Binding Fumarase D with an antibody Fv

The surface that the antibody covered on Fumarase D, from Enterobacterales, was mostly helical. It was rich in glutamine and glutamate and took in a short loop and the C-terminal end of the sequence. All structures and binding outcomes described here were predicted by computer, and none was measured.

Target sequence: MSEKNEFAEGKVICNEIGGAVLEVLGHKREFSVKSLINVLQEAQQDGHNYGEEREKGMELAIKILQNFG

Starting design: VH: QVQLQESGPGLVKPSETLSLTCTVSGYTSFSRHWWGWIRQPPGKGLEWIGSIDGSRNTYYNPSLKTRVTISVDTSKNQFSLKLSSVTAADTAVYYCARGAVLVTLDPSIQTVVFFIWGQGTMVTVSS VL: QSALTQPPSASGSPGQSVTISCTGTSSDIGGNSLVSWYQQHPGKAPKLMIYENSTRHSGVPDRFSGSKSGNTASLTVSGLQAEDEADYYCSSTGENLRIVFGGGTKLTVL

This is the structural model for those sequences.
Amino acid sequence: MSEKNEFAEGKVICNEIGGAVLEVLGHKREFSVKSLINVLQEAQQDGHNYGEEREKGMELAIKILQNFG
Amino acid sequence: QVQLQESGPGLVKPSETLSLTCTVSGYTSFSRHWWGWIRQPPGKGLEWIGSIDGSRNTYYNPSLKTRVTISVDTSKNQFSLKLSSVTAADTAVYYCARGAVLVTLDPSIQTVVFFIWGQGTMVTVSS
Amino acid sequence: QSALTQPPSASGSPGQSVTISCTGTSSDIGGNSLVSWYQQHPGKAPKLMIYENSTRHSGVPDRFSGSKSGNTASLTVSGLQAEDEADYYCSSTGENLRIVFGGGTKLTVL
């Protein structure tokens, strides 16, 4: 149960970070922890409703990325 | 898409209370964002009035603090401004805005940025 | 009195670069404080351009750039175009999450 929930949460976080990586690389931006956080925060603030799961995933991804800055 | 719209009386008498409402459409999660009121007297610059966060903590410009109340009604997707004891100096365009306290690489540093603004509403204080 | 000082006006010809300064005290804009910039056309709401000193908001052209050194933040508009004629406001976050705006700079494109 705990391991399964950890795996599901980890997949959501990886999807958000992976998407941010692709965005940064696809637009040929400087690749850094800061640029990944910026992509995710721009998504949080773009006025689109991504739903609770994705909103939480973006929040957790940013928190993790902040630890590597 | 999230949109913000200010509403309220455009004319308020001196010494009375200015009362404005910001209606948020397209997204209703007040807990994840920072909600602010900013004003601009005609021909002048922007002045932050105050903000309310997702936990309903309020933050007020010290110059207005004794006269300002900001509140949220999540059932109506609204947040409101009350400014008491108004004078002609309170004549301005009033904006509501949605923003965030951004996450930075140094967690001791906090910055507030307003990403989405309403169109503004003019309030005139006159007899 | 605004805690952040901007020149009241700036101007340049199409294609030129112009820099707008924003100066405050060390507590307002110095050290680790982060600055944002807003553009406002007449009769319109402000629009976020730059945040965290130099990060462009989505959709802002790369001819807009920001920097900060000491107690002074700078917004540079290169390749000046007629549509850049607007008022520009810097902003910072002080103690207790107090938001401060500069007095504004009217940018004129000649």

Binder residues are marked HC (heavy chain) or LC (light chain), and unmarked residues belong to the target. Numbering runs sequentially along each chain. At the start, HC CDR3 lay across Gln41, Gln45, Ile62, Gln66 and Gly69. HC CDR1 met Gln45, Asn49 and a group of glutamates, while the LC CDR2 region faced Glu42. Each candidate was made from the best design so far, called the baseline.

1. The first candidate combined HC Arg32Met, HC Phe115Leu, HC Ile116Gln and LC Tyr51Trp. The arginine had formed salt bridges with Glu52 and Glu59, the phenylalanine had rested on Gln45, the isoleucine had grazed Gln45 and Gly47, and the tyrosine had hydrogen-bonded to Glu42. The predicted affinity conferred by these edits trailed the baseline's by a wide margin. No reliable binding pose emerged. Loss of the positive charge or the tyrosine hydroxyl may have mattered, but the edits could not be separated.

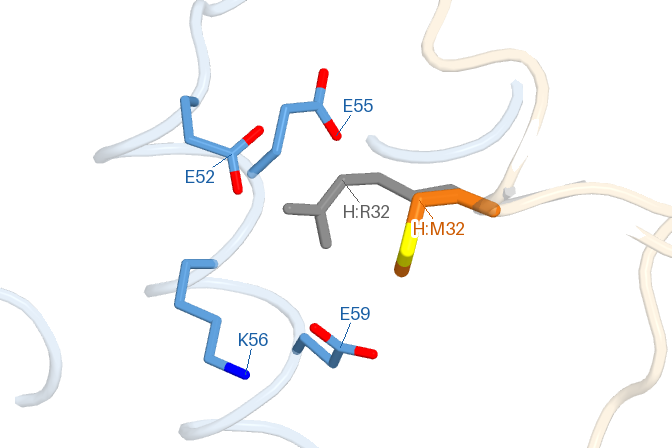
HC Arg32Met laid onto the baseline pose beside Glu52, Glu55, Lys56 and Glu59, with the old side chain gray, the new one orange and target residues blue. Only one of the repeated predictions is pictured each time, with dashes for its possible hydrogen bonds; the text goes by what most predictions agree on, which may be fewer bonds.

2. HC Val103Ser replaced a valine that lay against Ile62 and Gln66 and hydrogen-bonded through its backbone to Gln41. The model said this edit weakened the interface. Serine hydrogen-bonded to Gln66 but gave up the valine's packing and its bond to Gln41. A small polar group was probably a poor exchange for nonpolar contact here.

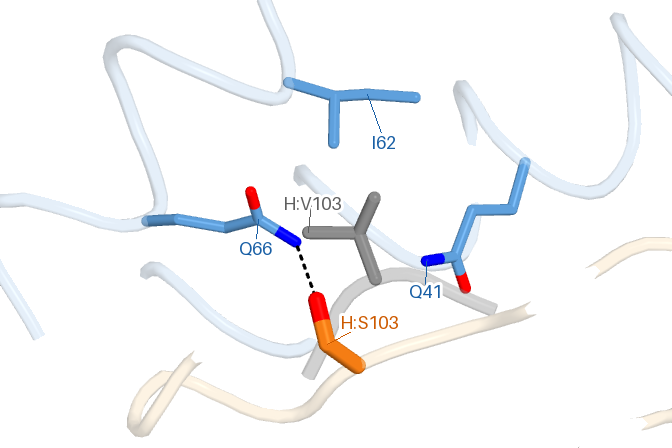
HC Val103Ser with Gln41, Ile62 and Gln66.

3. LC His57Leu replaced a CDR2 histidine that hydrogen-bonded to Glu42. Predicted affinity after the edit stood above that of the baseline, and the edit was carried forward. Leucine leaned against Glu42, while HC Ala100 gained contact with Gln45 and LC Tyr51 with Asn38. Glutamate has a nonpolar stem, and covering it may have been worth more than a hydrogen bond that competed with water.

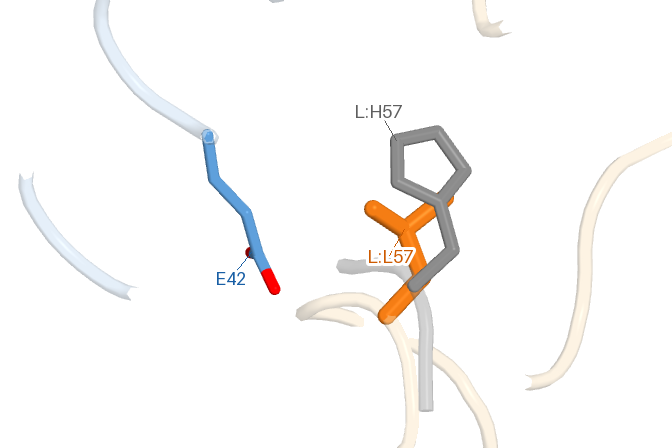
LC His57Leu beside Glu42.

4. HC Ile116Ala was paired with LC Tyr51Val. The isoleucine had only brushed Gln45, Asp46 and Gly47, whereas the framework tyrosine touched Asn38 and hydrogen-bonded to Glu42. What the pair did to predicted binding was weaken it severely. The complex could not be placed with confidence. Valine lacks tyrosine's reach and hydroxyl, a plausible cause, although the smaller HC residue may also have unsettled CDR3.

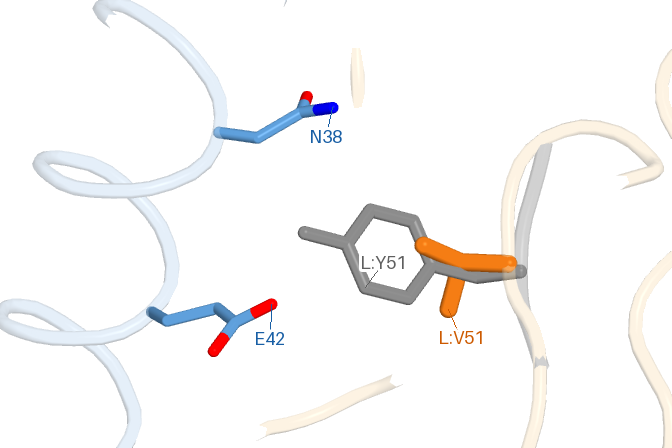
LC Tyr51Val laid onto the baseline pose near Asn38 and Glu42.

5. HC Val103Tyr and HC Leu105Asn both lay in CDR3. The valine contacted Gln41, Ile62 and Gln66, and the leucine skimmed Val33, Lys34, Ile37 and Gln66. The computed affinity conferred by these edits fell far short of the baseline's. Tyrosine touched only Gln66, asparagine touched Gly69, and the backbone bond from HC Thr104 to Gln66 disappeared. The ring may have displaced the loop, or the amide may have suited its partly nonpolar surroundings poorly.

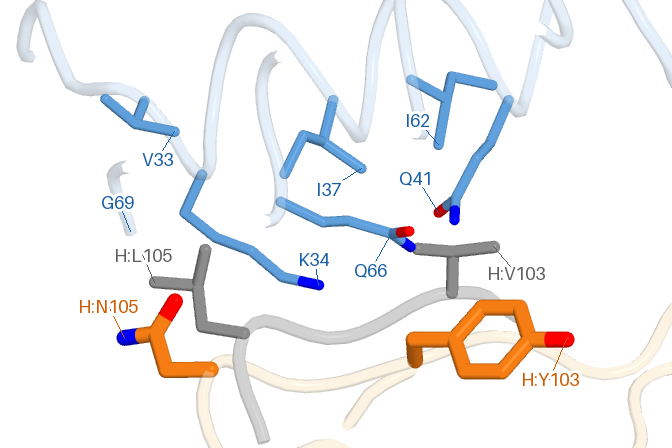
HC Val103Tyr and HC Leu105Asn among Val33, Lys34, Ile37, Gln41, Ile62, Gln66 and Gly69.

6. HC Val101Glu and HC Leu102Met altered neighbors facing Gln41, which the valine grazed and the leucine pressed against. The model said the pair strengthened the interface, and both edits entered the baseline. The new side chains met Gln41 much as the old ones had, but HC Val103 now reached Ile37. The loop may have settled more closely, though the contacts did not show which edit was responsible.

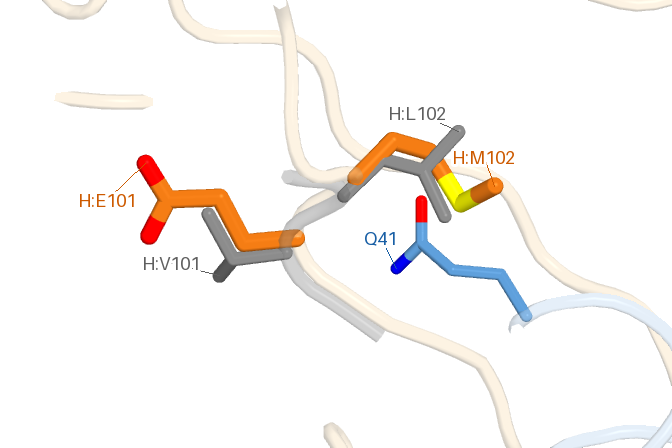
HC Val101Glu and HC Leu102Met beside Gln41.

7. This candidate carried HC Tyr27Leu, HC His33Tyr, HC Val103Tyr and LC Ser58Ala. The tyrosine had rested on Asn49, the histidine had hydrogen-bonded to Gln45, the valine had touched Ile37, Gln41, Ile62 and Gln66, and the serine's backbone had bonded to Glu42. Predicted affinity afterwards stood far below that of the baseline. The pose shifted, HC Leu27 scarcely reached Asn49, and HC Tyr103 missed Ile37. HC Tyr33 touched Gln45 without a hydrogen bond, and HC Arg98 and HC Ala100 lost hold of that residue. Disruption around Gln45 was one likely contributor.

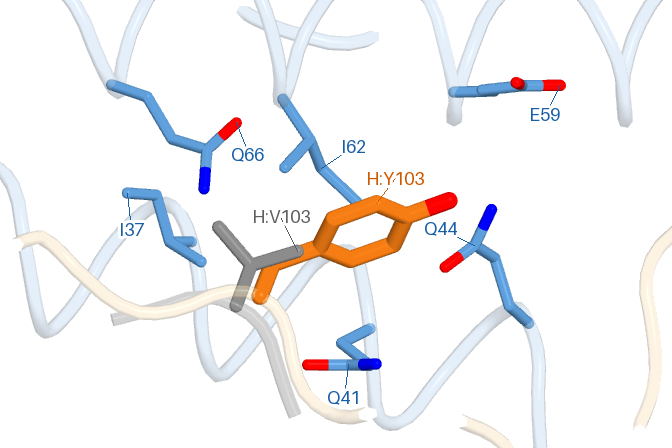
HC Val103Tyr with Ile37, Gln41, Gln44, Glu59, Ile62 and Gln66.

8. HC Tyr27Asp, HC Arg32Lys, HC Thr104Lys and LC Glu52Gly came together. The tyrosine had touched Asn49 and the threonine had brushed Gln66. The arginine had formed salt bridges with Glu52 and Glu59, and the LC glutamate one with Lys34. What these edits did to modelled binding was weaken it greatly. HC Lys104 made a backbone bond to Gln66, but those salt bridges vanished and HC Asp27 sat near the like charge of Glu55. Poorer charge pairing was the likely cause, and lysine did not reproduce the contacts of arginine's broader guanidinium group.

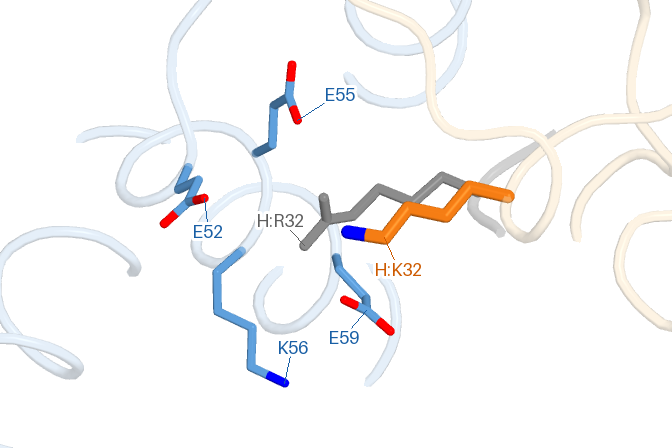
HC Arg32Lys with Glu52, Glu55, Lys56 and Glu59.

9. LC Ser58Asp changed a residue that bonded to Glu42 through its backbone. The predicted affinity conferred by this edit trailed that of the baseline. The backbone bond survived, but the new carboxylate lay close to Glu23. Repulsion between the acids probably explained the loss.

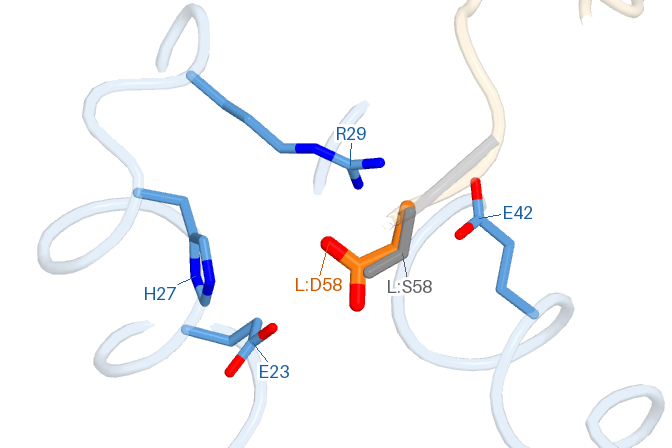
LC Ser58Asp near Glu23, His27, Arg29 and Glu42.

10. The edits were HC Arg32Leu, HC His33Phe, HC Met102Leu and LC Arg98Asn. The HC arginine had paired with Glu52 and Glu59, the histidine had bonded to Gln45, and the methionine had lain against Gln41. The LC arginine had no lasting target contact. The model said the set weakened the interface sharply. HC Leu32 and HC Phe33 still touched Glu59 and Gln45, respectively, but could form neither salt bridges nor side-chain hydrogen bonds. HC Leu102 only grazed Gln41, and HC Arg98 and HC Ala100 again let go of Gln45. Nonpolar contact seemed unable to replace the polar pairing.

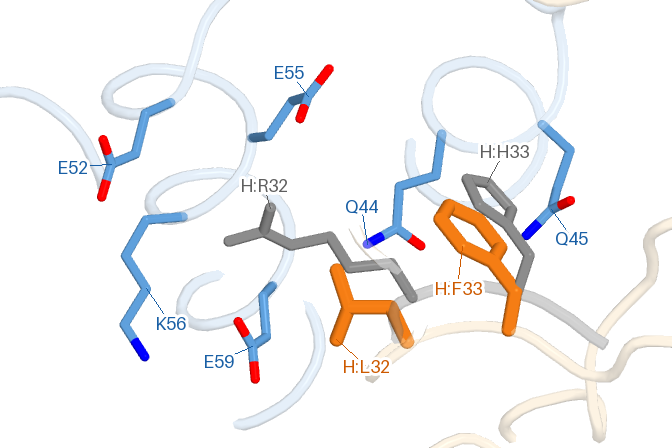
HC Arg32Leu and HC His33Phe with Gln44, Gln45, Glu52, Glu55, Lys56 and Glu59.

11. HC Phe115Val and HC Ile116Thr were joined by LC Tyr51Arg and LC Thr55Asp. The phenylalanine had rested on Gln45, with the isoleucine just reaching it. The tyrosine had engaged Asn38 and Glu42, which the threonine touched lightly. Predicted affinity after these edits stood far beneath the baseline's. No dependable pose was found. Arginine might in principle have paired with Glu42, but removing both aromatic rings and adding an acid nearby may have outweighed any benefit.

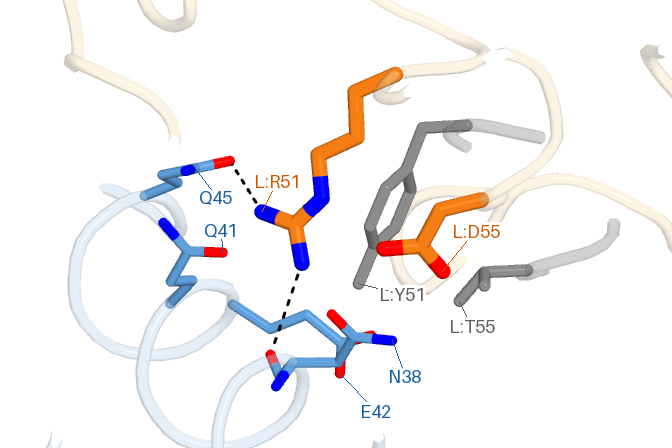
LC Tyr51Arg and LC Thr55Asp with Asn38, Gln41, Glu42 and Gln45.

12. This candidate combined HC Ser29Asn, HC Leu105Phe, LC Ser54Thr and LC Thr55Val. Neither serine had a steady partner on the target. The leucine touched Lys34 and Gly69, and the threonine brushed Asn38 and Glu42. What the set did to predicted binding was strengthen it, and it became the baseline. Phenylalanine extended the leucine's contacts to Ile37 and Gln66, while the other new side chains touched little or nothing. HC Gln1 and HC Glu101 gained hydrogen bonds to His48 and Gln41, respectively, although HC Val103 left Ile62. The broad ring was a plausible source of the gain, but it had not been added alone.

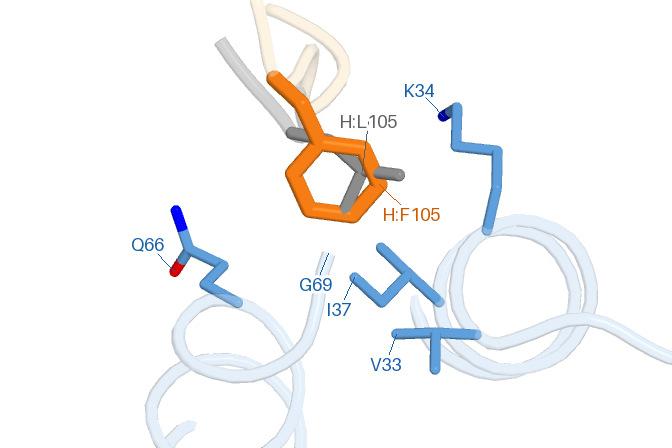
HC Leu105Phe with Val33, Lys34, Ile37, Gln66 and Gly69.

13. HC Phe105Val replaced the ring that spanned Lys34, Ile37, Gln66 and Gly69. The expected affinity conferred by this edit was lower than the baseline's. Valine retained only Lys34 and Gly69, and the newly gained bonds to His48 and Gln41 lapsed. This single edit suggested that the position benefited from size as well as nonpolar character.

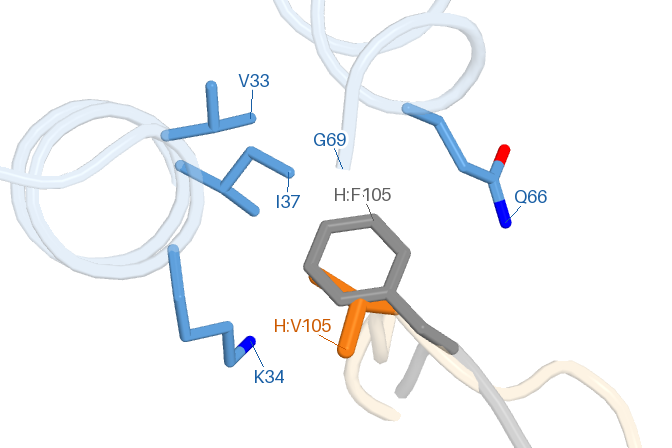
HC Phe105Val with Val33, Lys34, Ile37, Gln66 and Gly69.

14. HC Arg98Gln changed a residue at the base of CDR3 that hydrogen-bonded to the backbone of Gln44 and Gln45. The model said the edit loosened the interface. Glutamine bonded to Gln45 but lost those backbone contacts. Arginine's length and positive charge probably suited the carbonyl oxygens exposed near the end of the helix.

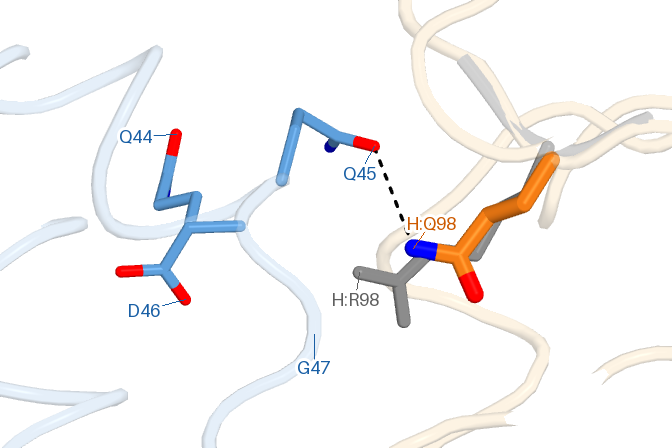
HC Arg98Gln with Gln44, Gln45, Asp46 and Gly47.

15. HC Tyr27Trp, HC Val103Ile, HC Phe115Ile and LC Tyr51Trp were made together. The HC tyrosine touched Asn49 and bonded to Glu52, the valine contacted Lys34, Ile37, Gln41 and Gln66, the phenylalanine covered Gln45, and the LC tyrosine engaged Asn38 and Glu42. Computed affinity afterwards stood far below that of the baseline. The pose was too uncertain for contacts to be read. Although each edit looked conservative, together they removed hydroxyls and changed shapes across the interface, which may have spoiled the fit.

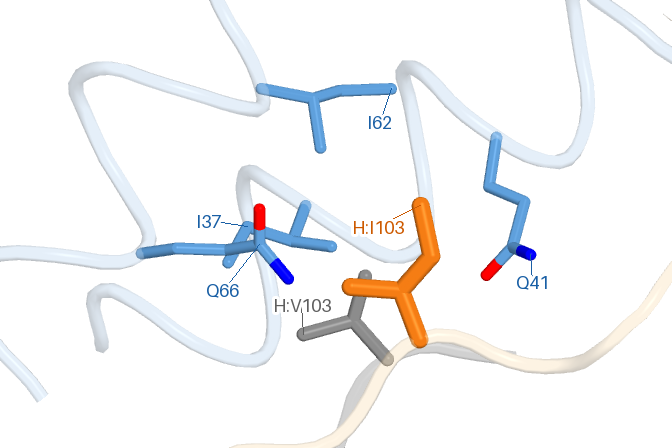
HC Val103Ile with Ile37, Gln41, Ile62 and Gln66.

16. HC Arg32Ser was paired with HC Phe105Gln. The arginine had bridged Glu52 and Glu59, and the ring had covered Lys34, Ile37, Gln66 and Gly69. What the pair did to predicted binding was weaken it. Serine merely brushed Gln45, and glutamine kept only Gly69. Lost charge pairing and lost packing could each have contributed.

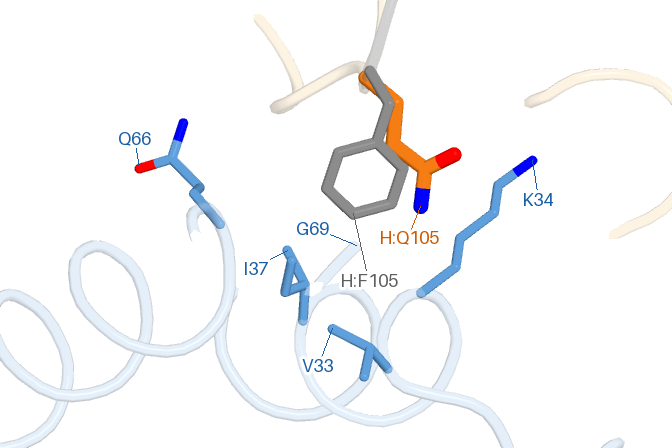
HC Phe105Gln with Val33, Lys34, Ile37, Gln66 and Gly69.

17. HC Ala100Tyr enlarged a small residue that sat against Gln45. The predicted affinity conferred by this edit trailed the baseline's badly. Tyrosine touched Gln41 as well as Gln45, and other CDR3 residues gained contacts, while HC Glu101 lost its backbone bond to Gln41. The contacts did not readily explain so large a drop, though the ring may have strained the loop.

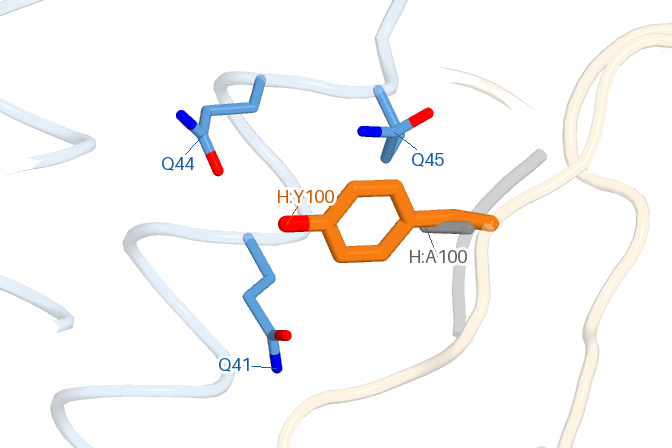
HC Ala100Tyr with Gln41, Gln44 and Gln45.

The best design overall was candidate 12, which had a confidently modelled interface and was predicted to bind far better than the start. It carried HC Ser29Asn, HC Val101Glu, HC Leu102Met, HC Leu105Phe, LC Ser54Thr, LC Thr55Val and LC His57Leu.

Final design: VH: QVQLQESGPGLVKPSETLSLTCTVSGYTNFSRHWWGWIRQPPGKGLEWIGSIDGSRNTYYNPSLKTRVTISVDTSKNQFSLKLSSVTAADTAVYYCARGAEMVTFDPSIQTVVFFIWGQGTMVTVSS VL: QSALTQPPSASGSPGQSVTISCTGTSSDIGGNSLVSWYQQHPGKAPKLMIYENTVRLSGVPDRFSGSKSGNTASLTVSGLQAEDEADYYCSSTGENLRIVFGGGTKLTVL

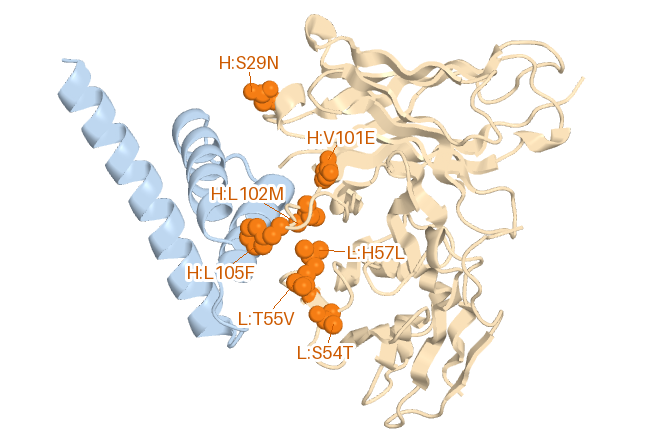
The whole final complex, with the target pale blue, the binder pale orange and the side chains that differ from the start as orange spheres.

The predictions favored a binder whose HC CDR3 fitted the helices by shape. Single edits supported a small alanine at HC 100, a compact nonpolar valine at HC 103, a broad phenylalanine at HC 105 over Ile37 and Gln66, and an arginine at HC 98 reaching the backbone of Gln44 and Gln45. Beside Glu42, leucine was preferred to histidine at LC 57.

Evidence from combined edits was less direct, but it favored keeping HC Arg32 against Glu52 and Glu59, HC Tyr27 beside Asn49, HC His33 and HC Phe115 on Gln45, and LC Tyr51 on Asn38 and Glu42. Every candidate that changed LC Tyr51 lacked a reliable pose, although each also changed HC Phe115, HC Ile116 or both. The predictions argued against acids near the target's glutamates, as at LC 58 and perhaps HC 27, against a bulky ring at HC 100 and possibly HC 103, and against small or polar side chains at HC 105.